Binding the sheet of a DUF4440 domain-containing protein

How does a helical binder hold on to a beta sheet where greasy side chains lie among polar rings and lysines, with acidic loops alongside? Covering hydrocarbon is generally favorable, but every polar group taken out of water needs something in return. That was the problem posed by our target, a DUF4440 domain-containing protein from Strongyloidea.

The target sequence: MHVLHPYTNAKNILKPLVDQYIKAIEDQQWDKTVAFFDDDGVLVQAGKKGVYGKEAIKQELQEFDKMAGKRKTKILSDTYQMTQDYVIITTDYESTTEKMGVLKGKATQIWKKSNNKYLIYHEMFSIA

The starting minibinder, 90 residues long: SRRAANNPFEIVLAALEQTDDPYIRRLHLHALARIIDHGGPDNPDVAAWLERVAAAVRTGAPDPRRVLEDALRALPPDSLFRRALEEEAR

The two are predicted to dock like this:
């Protein structure tokens, strides 16, 4: 049995979701943003801090938004990987912010398939 | 292994091993527990994964008992990972 090309399939599944997630952040729609996370999701800024669960993730996103202000994010590179139950995206990105200038970051997001949809199970990011 | 860099277990374990902050380590531990339990009892890698996680918990935390207790509290009662951690704590 031939395996489908996992990169093409993973990108077709996940790219639209990542774009919607980024758009929700840019529009500062925090309930919509948090809905992309699994109930047991984890968000970690490498070497700095992390939070567990949708309520704490929402608070963390809002606190960062207060510091950075409204932002526009451009994905500079994206690679995809897929297992039976997970799709993983790794990005380099650049956010132009109102209060912190241009931020360059890297993120790895592990999305878990559950009930025929994908939710962020674990996101770790760093900002240069 | 062909999945080492791209396996969700390996990604989160590497993140756990790269920090000494006990709270962030606990967050990664929660994610690892769910990855292990999602694979179920038939996952052939479970025993090896549990040994690697237990070693990381014992060696990487300033208060490994508290980290273990917090991880156990967050896990379902029927979690394979929870059971294995309870045995390691004894």

All structures here were computed, so every effect on binding is a prediction, not a measurement. Each step mutated the best binder so far, which I'll call the template.

We began with V12F/I24R/I35V, and the call was far worse predicted binding. In the starting binder, V12 on helix 1 lay against target H122, while on helix 2, I24 met target K49 and I35 grazed target Y86. The variant could not be placed reliably. A bulky ring might have crowded the histidine, or arginine repelled the lysine, but the mutations could not be judged separately.

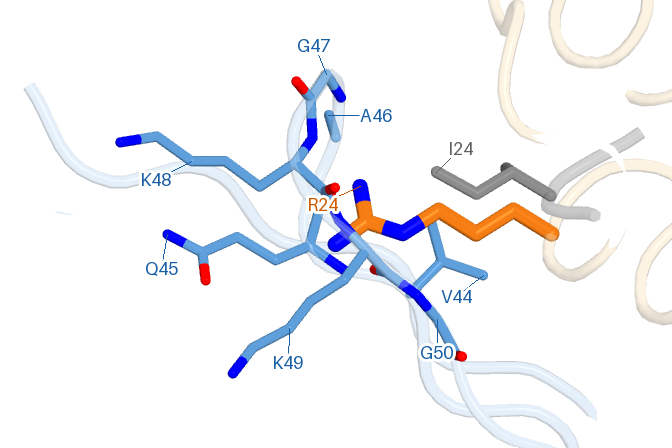
I24R overlaid on the template's pose near target K48 and K49, with the old side chain gray, the new one orange and target residues blue. Dashes in these pictures mark polar contacts in a single prediction; the text goes by what most predictions agree on, which may be fewer bonds.

Next the binder was altered by L27A, and its predicted grip tightened greatly. Leucine on helix 2 had touched target V42, G50, V51 and Y52, whereas alanine touched only G50. Yet binder I24 gained target G47 and K48, and binder H30 gained target V42. Glycine has no side chain, so a helix can approach it closely, and leucine had probably been propping the surfaces apart. A residue with many contacts can still be in the way. This variant became the template.

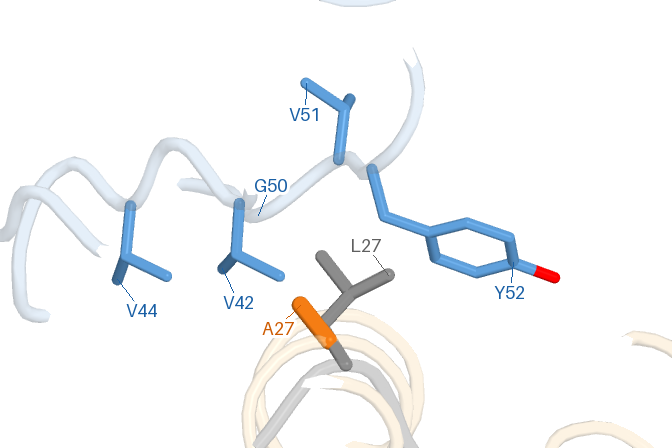
L27A facing target V42, G50, V51 and Y52.

If the binder took on I11Y/R26L/H30D, its engagement was expected to be severely impaired. Binder I11 had nestled against target I88 and I110, and R26 had skimmed target Y52. Binder H30 had met target D40, V42 and Y52, hydrogen bonding to the D40 backbone. No dependable arrangement emerged. Tyrosine may have fitted the aliphatic patch badly, or aspartate may have repelled target D40.

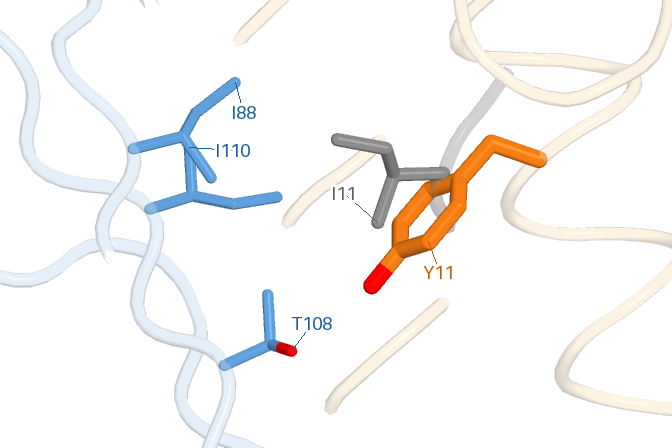
I11Y overlaid on the template's pose beside target I88, T108 and I110.

Seemingly, I24V had far lower affinity than the template in the model. Isoleucine had lain along target G47, K48 and K49, and with valine the binder's position became uncertain. Lysines offer hydrocarbon stems as well as charged tips, and a side chain one carbon smaller perhaps failed to reach them.

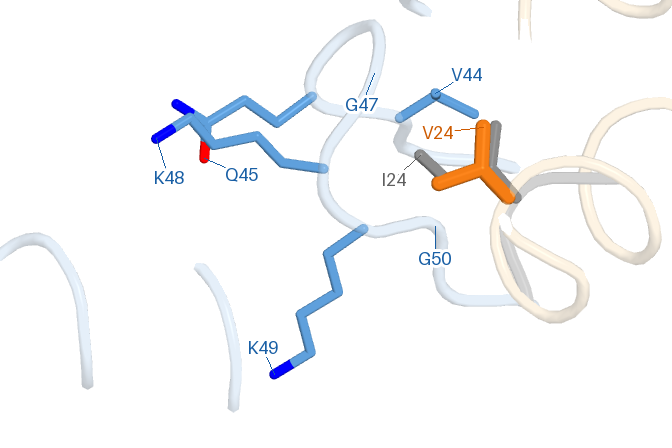
I24V beside target G47, K48 and K49.

The model said H30Q greatly weakened the interface. Histidine's contacts with target D40, V42 and Y52 gave way to no clear binding geometry. Since glutamine can also donate a hydrogen bond, the ring's flat, rigid shape may have mattered.

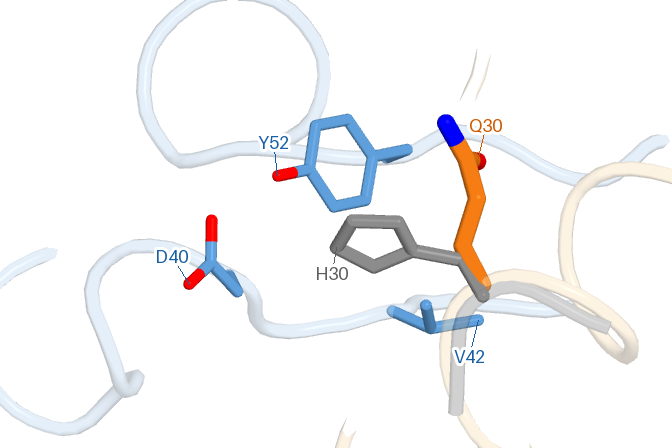
H30Q among target D40, V42 and Y52.

Relative to the template, H30E made a much poorer predicted binder, again without a trustworthy placement. Glutamate removed the same ring and, when charged, cannot donate a hydrogen bond to the target's D40 backbone. Repulsion could have contributed, although neutral glutamine had fared badly too.

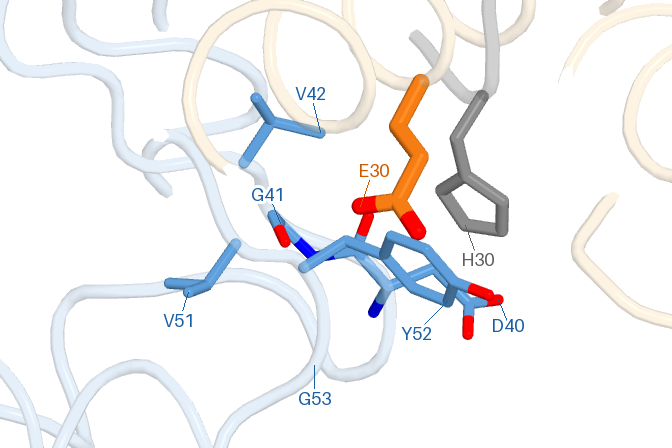
H30E overlaid on the template's pose near target D40, V42 and Y52.

For R26V/H38M/A74V, the computed call was far worse. Binder H38 had hydrogen bonded to target D85 and leaned on target Y86 and K112. Binder A74, on helix 4, had rested against target Y52, which R26 only brushed. The variant's contacts were unresolved. Losing the hydrogen bond or crowding the tyrosine could each have been responsible.

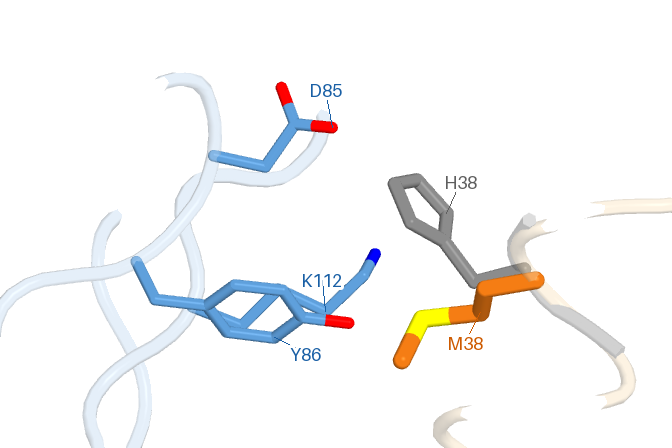
H38M near target D85, Y86 and K112.

The binder was then altered by V12T, and its modelled grip loosened sharply. Valine had sat against target H122, and the variant found no convincing seat. Threonine has nearly valine's shape but trades a methyl for a hydroxyl, which suggested that this contact needed to be nonpolar.

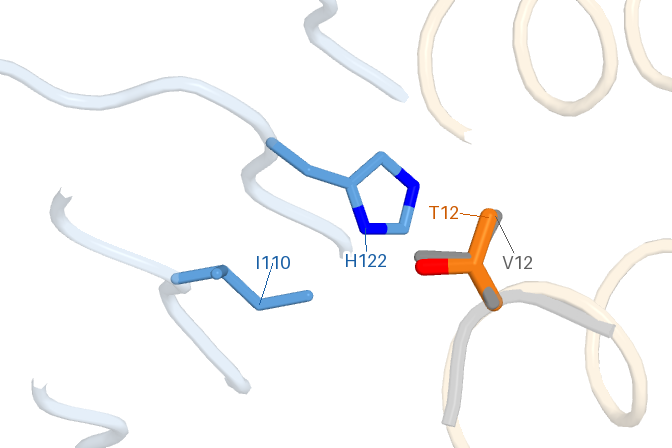
V12T beside target I110 and H122.

With I24S/H28Q/R34N, engagement was predicted to suffer badly. Besides the I24 contacts, this step put at risk binder H28, which touched target V44 and hydrogen bonded to target H122, and binder R34, which lay on target Y121 and formed a salt bridge with target D40. All three replacements were smaller and may have fallen short, but there was no reliable complex to inspect.

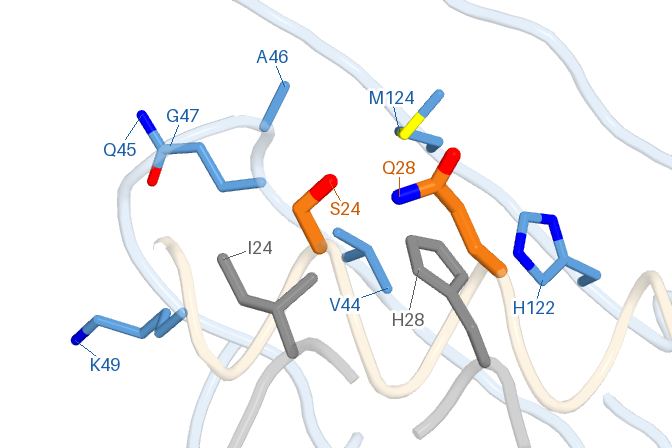
I24S/H28Q overlaid on the template's pose near target V44, K49 and H122.

The A27E variant's computed affinity appeared far lower than the template's. Alanine had fitted against target G50, while glutamate left the docking in doubt. It presumably brought back the bulk removed with leucine and added a charge where water could scarcely reach.

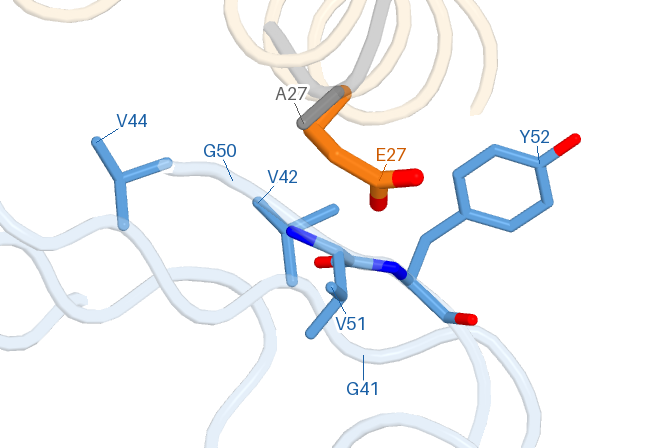
A27E overlaid on the template's pose facing target V42, G50 and Y52.

According to the model, N6D/V12I/A15E weakened the interface greatly. In a binder loop, D6 kept the backbone hydrogen bond to target Q81 but lost asparagine's packing there. Binder I12 reached target I110 as well as H122, and E15, like alanine, met target M124. Helix 2 gained contacts with target V44 and Y121, but binder I11 lost target I110, and H38 lost target Y86 and K112. This mixed exchange did not clearly explain the result, though a charge against methionine may have been costly.

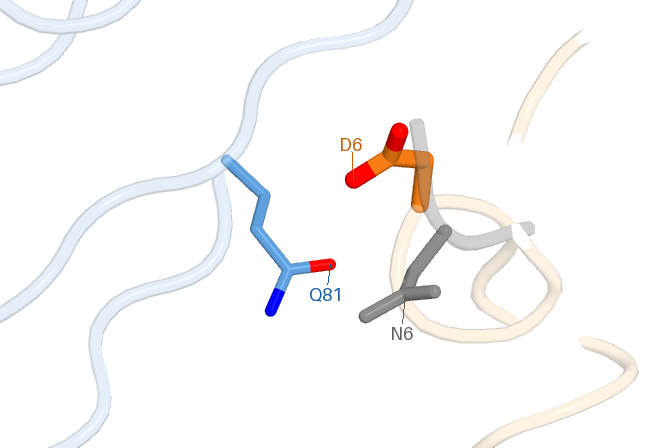
N6D beside target Q81.

Compared with the template, I24V/R26G/R34L made a far poorer binder in the prediction, with no settled orientation. It repeated the shortening beside target K48 and K49 that had been damaging alone. It also put flexible glycine into helix 2 near target Y52 and removed the charge that paired with target D40, either of which could have added harm.

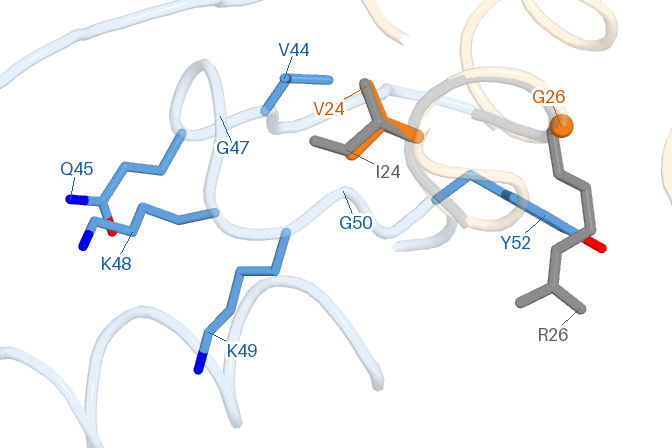
I24V/R26G overlaid on the template's pose near target K48, K49 and Y52.

For Y23Q/R26L/V67E, the call was better predicted binding. Binder L26 now rested on target Y52, which arginine had hardly reached. Binder position 23 stayed marginal, grazing target K49 as well as G50, and position 67 had no consistent target contact before or after. Leucine against an aromatic ring was a plausible explanation, though no variant isolated it, and R26L had earlier appeared in a losing combination. All three mutations joined L27A in the template.

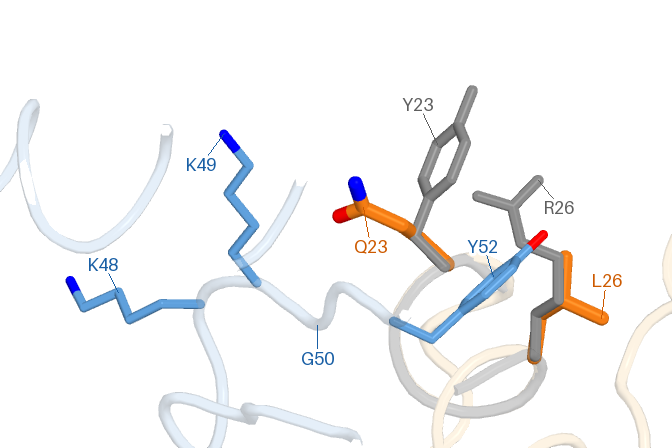
Y23Q/R26L beside target K49, G50 and Y52.

This binder was altered by A31K, and its predicted hold became much looser. Alanine had been tucked against target V42 and H122, and the lysine variant had no credible fit. There was probably too little room for a long, charged side chain.

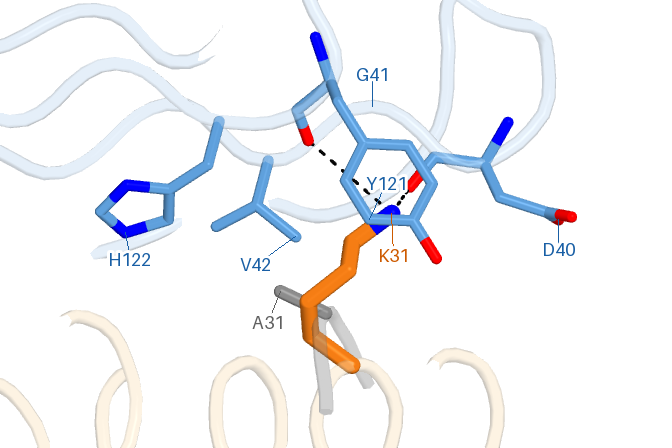
A31K among target V42, Y121 and H122.

If the binder took on R34V, its engagement was expected to fall steeply. In this template, arginine formed salt bridges with target D38 and D40 and lay against target Y121. Valine offered neither the charge nor the reach, which likely explained why no well-defined complex emerged.

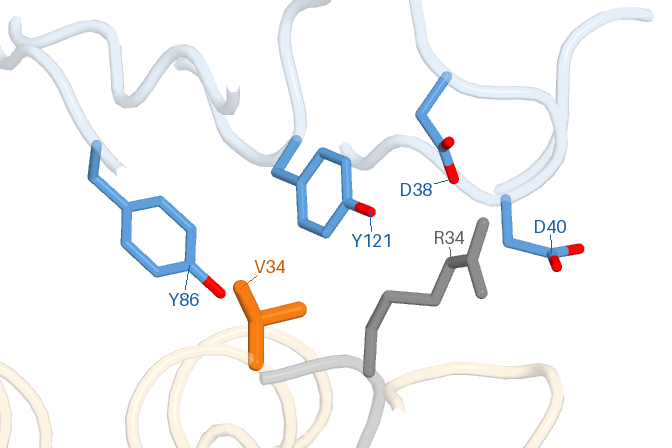
R34V overlaid on the template's pose near target D38, D40 and Y121.

Seemingly, A27N also had far lower predicted affinity than the template. Where alanine had simply touched target G50, asparagine hydrogen bonded to its backbone and reached target V51. But the binder shifted: L26 left target Y52, A31 left target V42, and R34 lost its bridge to target D38. One new hydrogen bond apparently could not pay for displacing the helix.

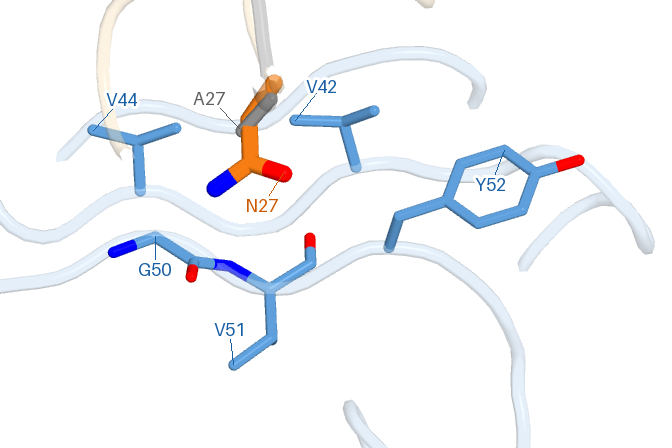
A27N facing target G50, V51 and Y52.

The model said A31T left the interface about as strong as before. Threonine kept alanine's contact with target H122 but not V42, and binder L26 slipped off target Y52. A modest increase in size thus seemed tolerable, and the leucine contact did not look indispensable. The template stayed unchanged.

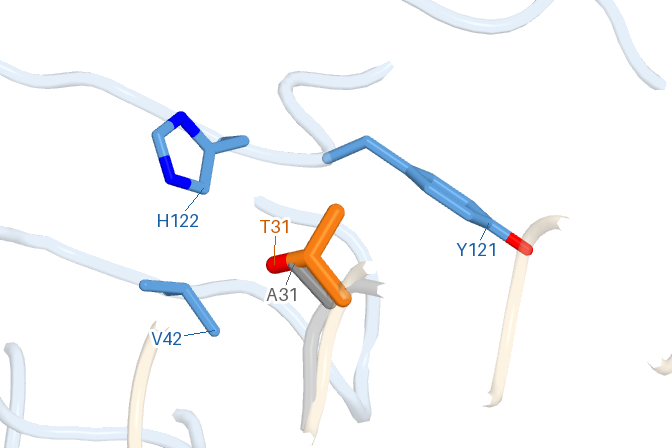
A31T among target V42, Y121 and H122.

Relative to the template, P8A/A31F/R34A made a much poorer predicted binder, whose placement was unclear. Binder P8 had sat on target Y86 and I110. The step trimmed that residue, put a large ring opposite target V42 and H122, and removed the arginine serving target D38 and D40. Earlier single mutations made the latter two changes suspect, but proline's share remained unknown.

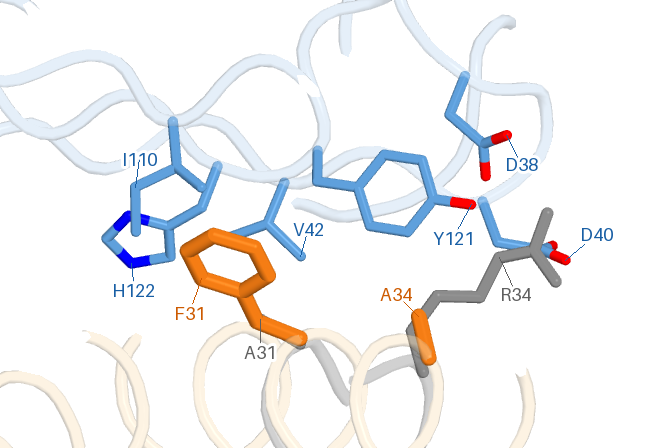
A31F/R34A overlaid on the template's pose near target D38, D40, V42 and H122.

The best design overall carried Y23Q/R26L/L27A/V67E. It had a confidently modelled interface and was predicted to bind far better than the start.

Its sequence: SRRAANNPFEIVLAALEQTDDPQIRLAHLHALARIIDHGGPDNPDVAAWLERVAAAVRTGAPDPRRELEDALRALPPDSLFRRALEEEAR

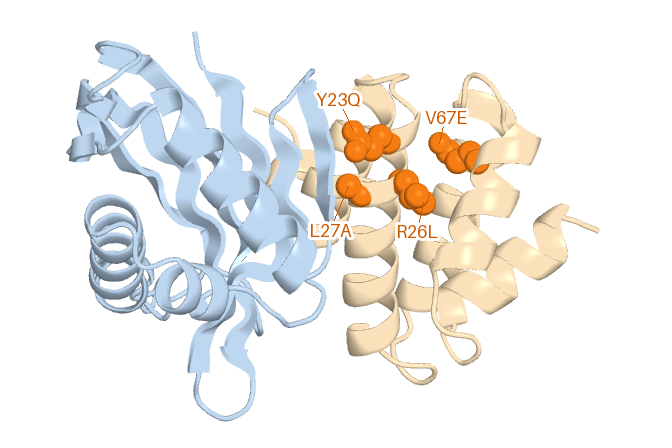
The whole final complex, with the target pale blue, the binder pale orange and the side chains of Y23Q/R26L/L27A/V67E as orange spheres.

So what did this target want? The predictions favored a helix 2 lying close against the sheet, with alanine at binder position 27 over target G50 and a small residue, alanine or threonine, at 31 by target H122. Around these they favored isoleucine at 24 along the target's lysines, histidine at 30 against target D40 and Y52, and arginine at 34 for target D38 and D40. Leucine at 26 was favored only as part of a group.

On helix 1, the predictions preferred nonpolar valine to threonine at 12. Binder P8, I11 and A15 covered target Y86, I88, I110 and M124, while on helix 2, H28 hydrogen bonded to target H122 and H38 met target K112, although none of these five was varied alone. The predictions argued against larger side chains at 27, a long charged one at 31, shortening 24, and giving up the ring at 30 or the arginine at 34.